Designing a minibinder against CDG1D

The surface this binder covered on CDG1D, a protein from Komagataeibacter, was mostly helical, with a band of hydrophobic side chains bordered by charged residues and loops. The binder had 70 residues and laid two helices along that band.

Target sequence: MRLTLYTDYSIRTLIYLGQNPGRRVAIQEIAATHRISQNHLVKVVNRLSSNGVILARRGRSGGLELAGAPHQIIIGDIIRLMEADMGKIVSCNPENGQACVLADACRLQGLFAKSVNAFMSVLDRITLHDILHEPKKL

Starting binder: DEEFRRLMRIAREILREARELAREMERAGGRASYELLFRILRLLRRLFEAIREFRRAMRRRRRRRRRRSQ

Predicted starting complex, target first:
Amino acid sequence: MRLTLYTDYSIRTLIYLGQNPGRRVAIQEIAATHRISQNHLVKVVNRLSSNGVILARRGRSGGLELAGAPHQIIIGDIIRLMEADMGKIVSCNPENGQACVLADACRLQGLFAKSVNAFMSVLDRITLHDILHEPKKL
Amino acid sequence: DEEFRRLMRIAREILREARELAREMERAGGRASYELLFRILRLLRRLFEAIREFRRAMRRRRRRRRRRSQ
């Protein structure tokens, strides 16, 4: 899996919306806050909206808001949504999914798969709620 | 060969750090912090860069094999 610009933008968008509950947030506000291209952010918003993660309303009273509660938004699911080729990421032959035939390449493929699984195992236990409501600082 | 050894070291380091982050999350009662999330994302970016280099190395090996068979 390649962590794309869109994955980073989607996480930042969700955090921003969670920090501003109870109001619709203009896409320009998010773009300005993170100093990112509005064109890229529109693509992120469209993907999040079409998958039911956020609500996007048009018009003068429009804006963005979370579609559900922050504890229902699992960060691992967002990574999978934004990284379309996740299941093929460690294949030696990504075009056809055939296994590696070289011994050192097979070992490296195995290690990459373990690493991806370790990260996804952690990310699947993190919700947006956890990020917004950090543990008490000392 | 040297390229694969370097990628192996990077992958092992990243796996070790991912497991350490999982233990850190367990000690915090399963809760994650803003800091923990962005540490995870930085490590994941490093991992994907290494995977991309691995895929490029495999493409180069396939091209070399094809040229020799011609």

All structures and binding outcomes here were computed, not measured. Each step was compared with the best design so far, and its replacements were kept only if the prediction improved.

Step 1. F4N replaced a first-helix ring lying against target Asp104 and Ala105, and Y34M a second-helix ring against Ile15 and Ile131. Given both, the model expected diminished binding. Asn4 only grazed the target, while Met34 kept its packing but lost a backbone hydrogen bond to target Glu134. Either loss may have mattered.

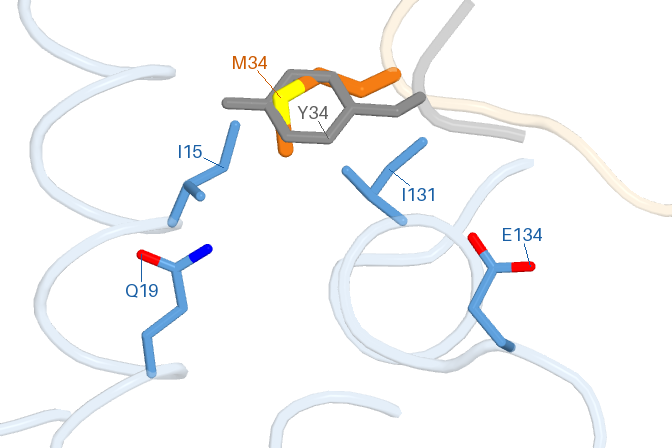
Y34M near target Ile15, Ile131 and Glu134, with the old side chain gray, the new one orange and target residues blue. The close-ups each come from a single predicted structure, whose polar contacts are dashed; the text counts only contacts that most of the models share.

Step 2. I51V shortened a side chain touching target Ile89 and Phe112, and R62K replaced an arginine hydrogen-bonded to Cys92 and Asn93. The predicted interaction was essentially unaffected. Val51 kept the same partners, and Lys62 formed a salt bridge with target Glu95, perhaps offsetting the lost bonds.

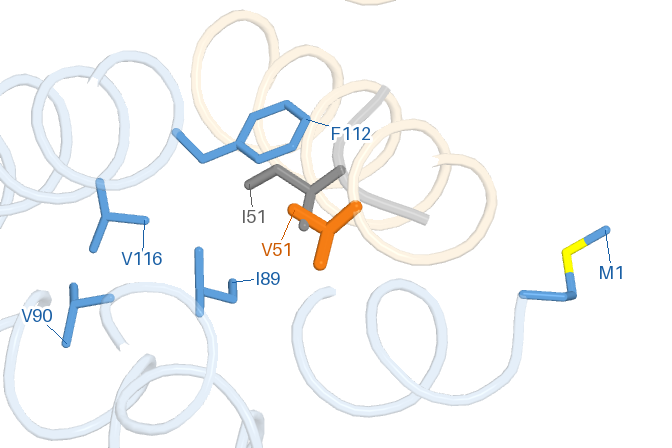
I51V near target Ile89 and Phe112.

Step 3. M25T altered a contact with target Arg125 and Ile126, and L37F one with Ile131. The computed binding outlook was likely neutral. Phe37 additionally reached target Ile11, Ile75 and Leu123, while Thr25 traded its partners for Val122, so gains and losses may have cancelled.

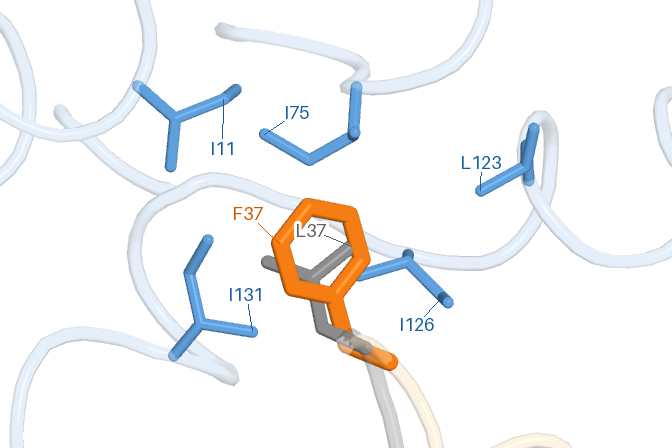
L37F among target Ile11, Ile75, Leu123 and Ile131.

Step 4. A32L enlarged a loop residue resting on target Ile126, and L43F a second-helix residue on Phe119. With these, the model expected weaker binding. Neither found new partners, and binder Ile14 lost target Phe119, suggesting that the extra bulk disturbed nearby packing.

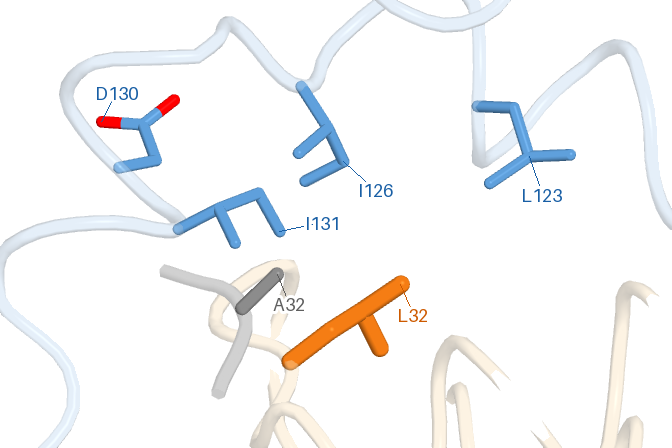
A32L near target Ile126 and Asp130.

Step 5. F4R replaced the ring against target Asp104 and Ala105, and E26A removed a salt bridge to Arg125. The modelled interaction suffered. Arg4 paired with target Asp104, while Ala26 made no lasting contact. The new charge pair apparently could not repay what was removed.

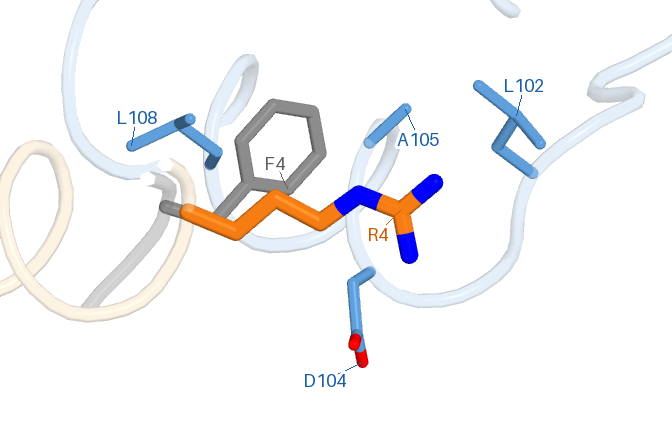
F4R near target Asp104 and Ala105.

Step 6. L41D replaced a leucine grazing target Leu3 and Ile79, and R61G an arginine that touched Leu102 and paired with Asp104. The predicted outlook for binding was likely negative. Asp41 met target Leu138, and Gly61 lost contact. A charge in hydrophobic surroundings and a helix-loosening glycine were both plausible costs.

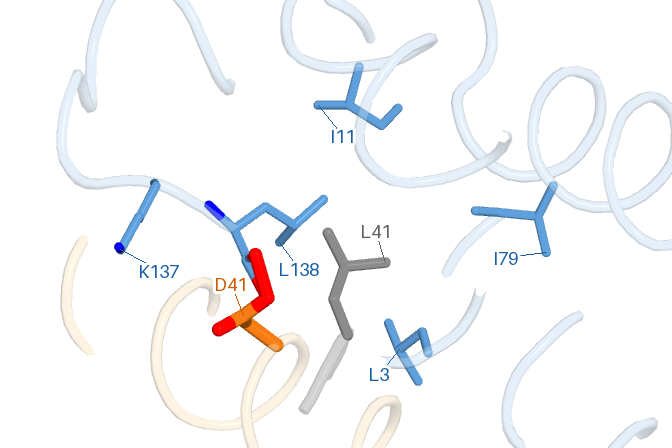
L41D near target Leu3, Ile79 and Leu138.

Step 7. F4P removed the ring beside target Asp104 and Ala105, and S33Q lengthened a loop residue touching Glu134. Given this pair, expected binding diminished. Gln33 moved to target Asp130, and Pro4 held no partner, so the missing ring was a possible cause.

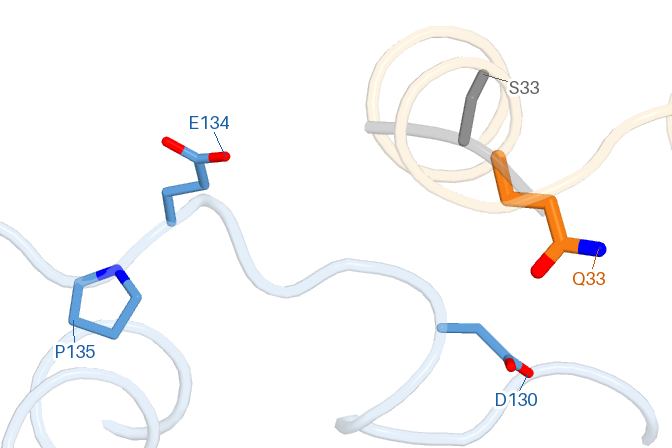
S33Q near target Asp130 and Glu134.

Step 8. E26N neutralized the salt-bridge partner of target Arg125, and R31Y replaced a loop arginine brushing His133 and Pro135. The predicted interaction hardly changed. Asn26 hydrogen-bonded to target Arg125 and Tyr31 rested on Pro135, which may have made up for the lost charge pair.

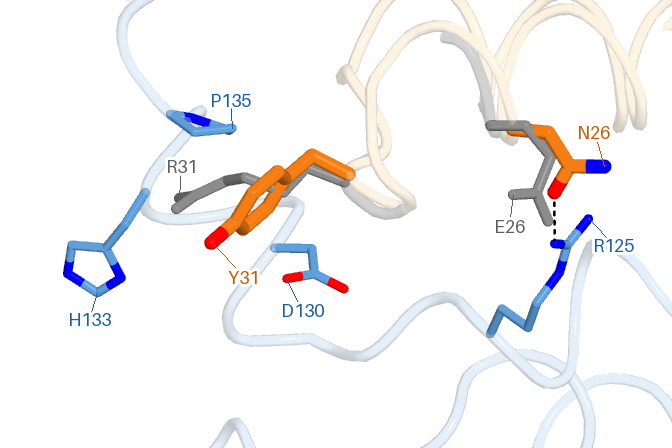
R31Y and E26N near target Arg125, His133 and Pro135.

Step 9. S33F replaced the serine beside target Glu134, and L41E the leucine near Leu3 and Ile79. The computed binding outlook was unfavorable. The binder shifted, with Phe33 settling among target Ile11, Ile75, Leu123 and Ile131, and Glu41 against Thr4. Binder Ile14 and Ala18 lost target Phe119, so burying the new ring may have cost packing elsewhere.

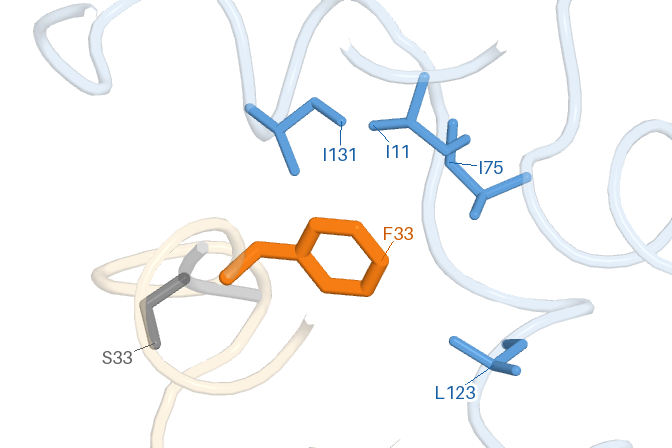
S33F among target Ile11, Ile75, Leu123 and Ile131, with the old binder laid onto the new pose.

Step 10. D1S removed a negative charge near target Asp104, and L41P replaced the leucine skimming Leu3 and Ile79. The model expected reduced binding. Neither new residue held a contact, and binder Tyr34 and Ile40 lost target Ile131 and Phe119, respectively. Proline, which cannot donate a backbone hydrogen bond, probably disturbed the second helix.

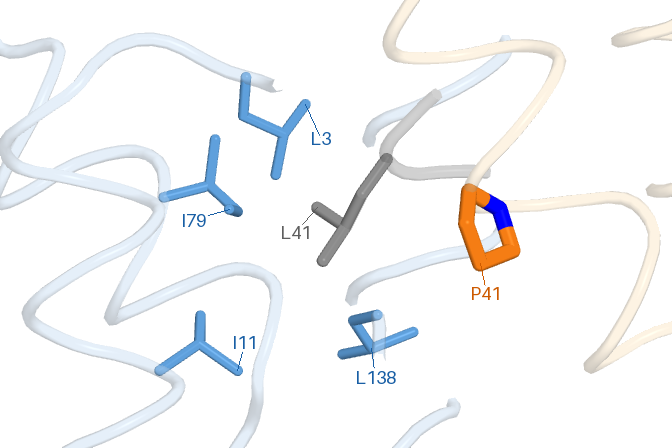
L41P near target Leu3, Ile11 and Ile79.

Step 11. E26Q changed the partner of target Arg125, and R52P a second-helix arginine with no stable target contact. The predicted interaction suffered greatly. Neither new residue engaged the target, and binder Tyr34, Ile40 and Phe54 all lost packing. Such widespread losses suggested a helix distorted by proline, on top of the missing salt bridge.

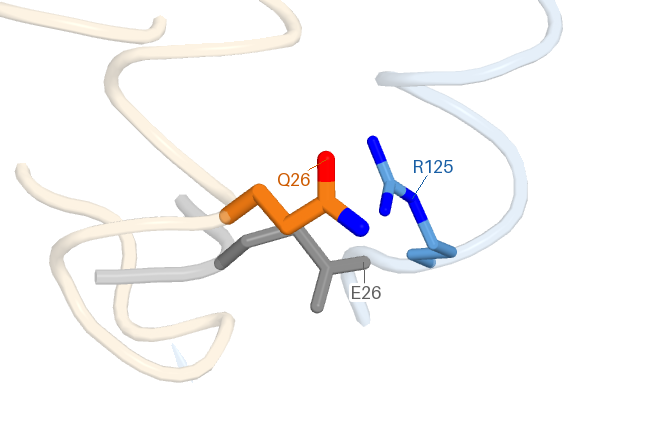
E26Q near target Arg125.

Step 12. F4N again replaced the ring on target Asp104 and Ala105, now with G30R at a loop glycine grazing Arg125. The modelled binding outlook was likely negative. Arg30 hydrogen-bonded to the backbone of target Arg125, but Asn4 made only glancing contact. Losing either the ring or glycine's flexibility could have outweighed that bond.

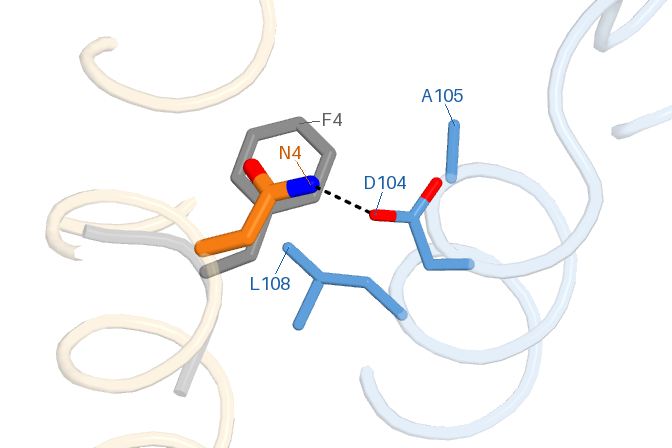
F4N near target Asp104, Ala105 and Leu108.

Step 13. I40V trimmed a side chain against target Phe119 and Leu123, and R62M replaced the arginine bonded to Cys92 and Asn93. Given these, the model expected roughly unaltered binding. Val40 kept its partners and Met62 lay against target Leu102, again suggesting that the arginine's bonds were replaceable.

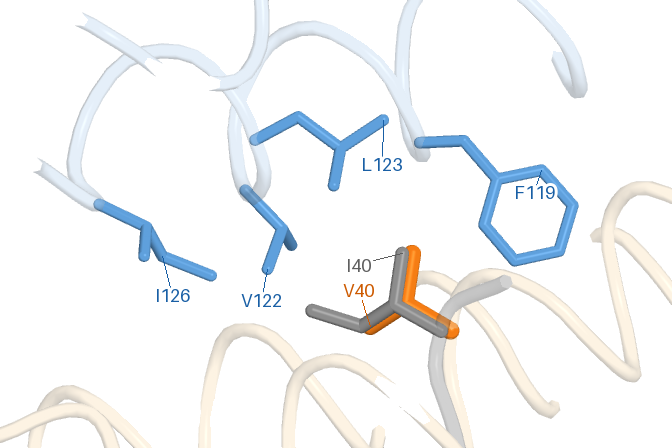
I40V near target Phe119 and Leu123.

Step 14. S33H changed the serine beside target Glu134, and F54L a ring nestled among Cys92, Ala105, Leu108 and Phe112. The computed interaction weakened. His33 found no steady partner, and Leu54 kept all but target Cys92. Leucine may have filled this hollow less well.

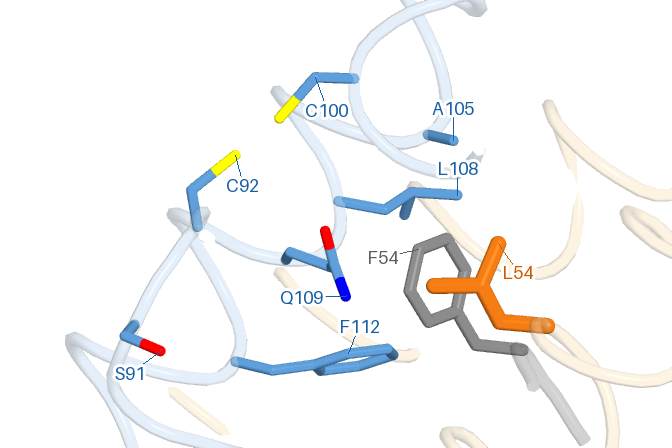
F54L among target Cys92, Ala105, Leu108 and Phe112.

Step 15. L7V shortened a first-helix residue on target Leu108, and R31V replaced the arginine brushing His133 and Pro135. The predicted binding outlook was poorer. Val7 touched target Leu108 and Phe112, Val31 touched nothing steadily, and binder Arg62 lost its hydrogen bonds. These contacts did not clearly explain the result.

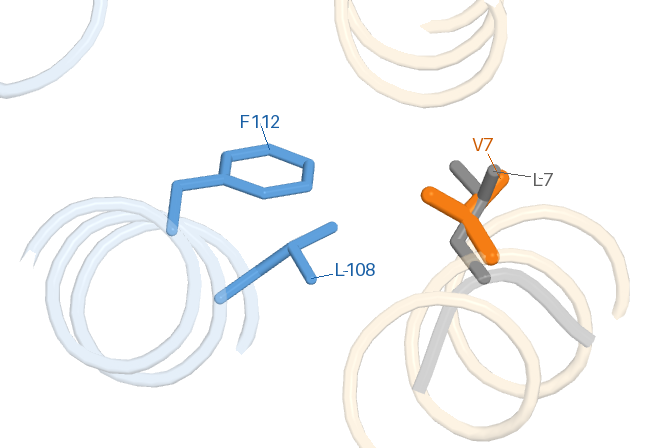
L7V near target Leu108 and Phe112.

Step 16. A22L enlarged an alanine just reaching target Val122 and Arg125, and F54W the ring among Cys92, Ala105, Leu108 and Phe112. With both, the model expected diminished binding. Leu22 settled on target Val122, while Trp54 gained Gln109 but lost Cys92 and Ala105. Together with step 14, this hinted at a hollow sized for phenylalanine.

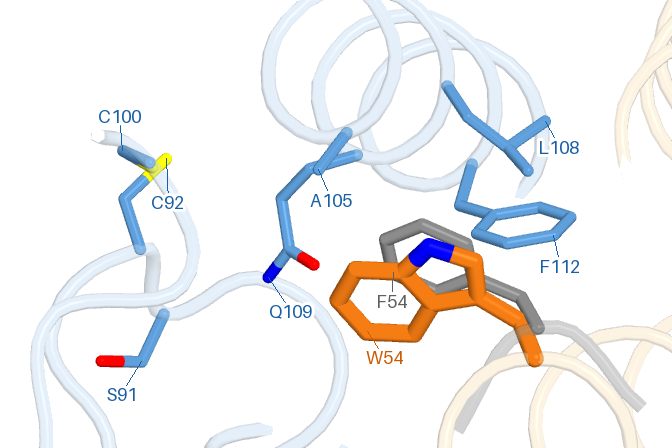
F54W among target Ala105, Leu108, Gln109 and Phe112.

Step 17. Y34E replaced the tyrosine touching target Ile15, Ile131 and Glu134, and L47F a second-helix leucine against Phe112, Ser115, Val116 and Phe119. The predicted interaction benefited, and this became the best design so far. Phe47 kept those partners and added target Val90, while Glu34 retained only Ile131. A larger ring fitting between the target's phenylalanines was a plausible reason, though neither replacement was tested alone.

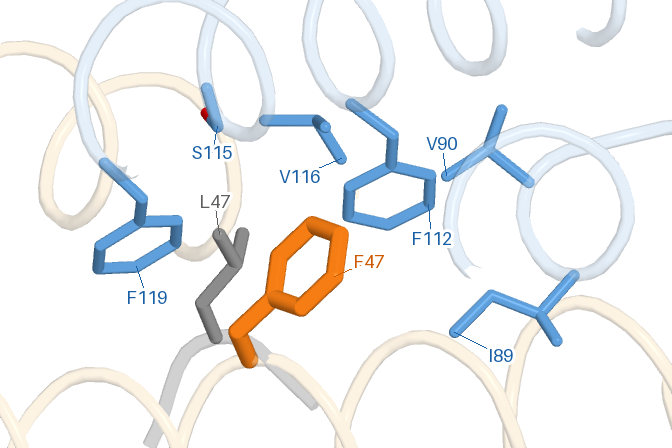
L47F among target Val90, Phe112, Val116 and Phe119.

Step 18. On that design, A18M lengthened a first-helix alanine touching target Phe119, and S33T replaced a serine now only grazing Ile131 and Glu134. The computed binding outlook was likely positive, and both were kept. Met18 spread across target Ala118, Phe119 and Val122, while Thr33 stayed peripheral. Flexible methionine may have filled spare hydrophobic space, although threonine could also have contributed.

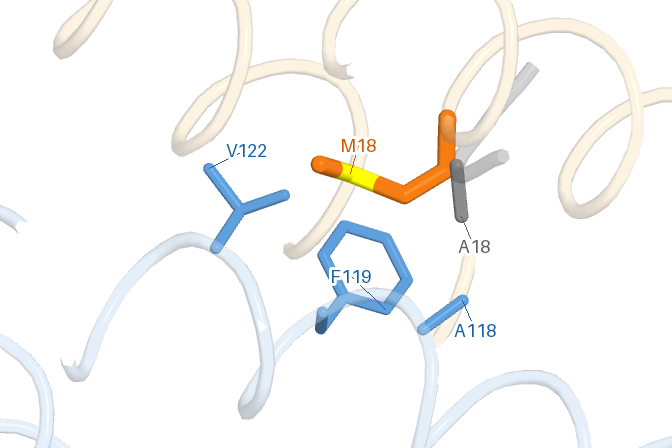
A18M near target Ala118, Phe119 and Val122.

The best design overall carried A18M, S33T, Y34E and L47F. It was predicted to bind far better than the start, with a confidently modelled interface.

Final binder: DEEFRRLMRIAREILREMRELAREMERAGGRATEELLFRILRLLRRFFEAIREFRRAMRRRRRRRRRRSQ

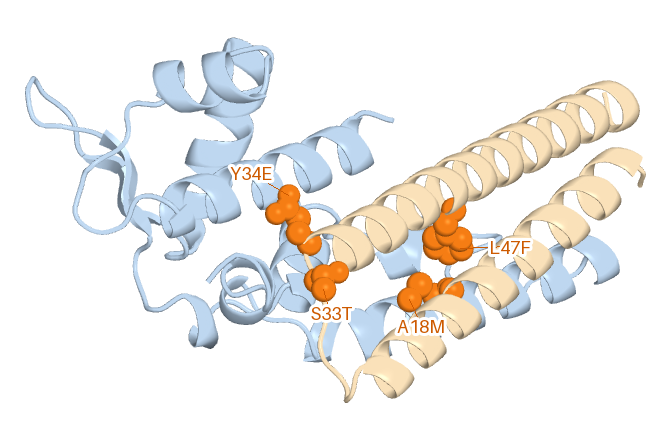
The final complex, with the target pale blue, the binder pale orange and side chains that differ from the start as orange spheres.

The predictions favored a binder that covered target Leu108, Leu111, Phe112, Val116, Phe119 and Val122 with well-fitted hydrophobic side chains. Binder Leu7, Met8, Ala11, Ile14, Ile40, Leu43, Leu44 and Ile51 lined this band, and the improved designs added an aromatic ring at position 47 and then a long, flexible side chain at 18. Designs keeping phenylalanine at binder positions 4 and 54 also fared better, although paired replacements left each residue's share uncertain.

Valine at binder positions 40 and 51 appeared tolerated, as did lysine or methionine at 62, and new polar bonds at the edges brought no evident gain. The predictions argued against proline within the binder's helices, acidic residues at position 41, and extra bulk that reached no new partner or shifted the binder off its packing against target Phe119.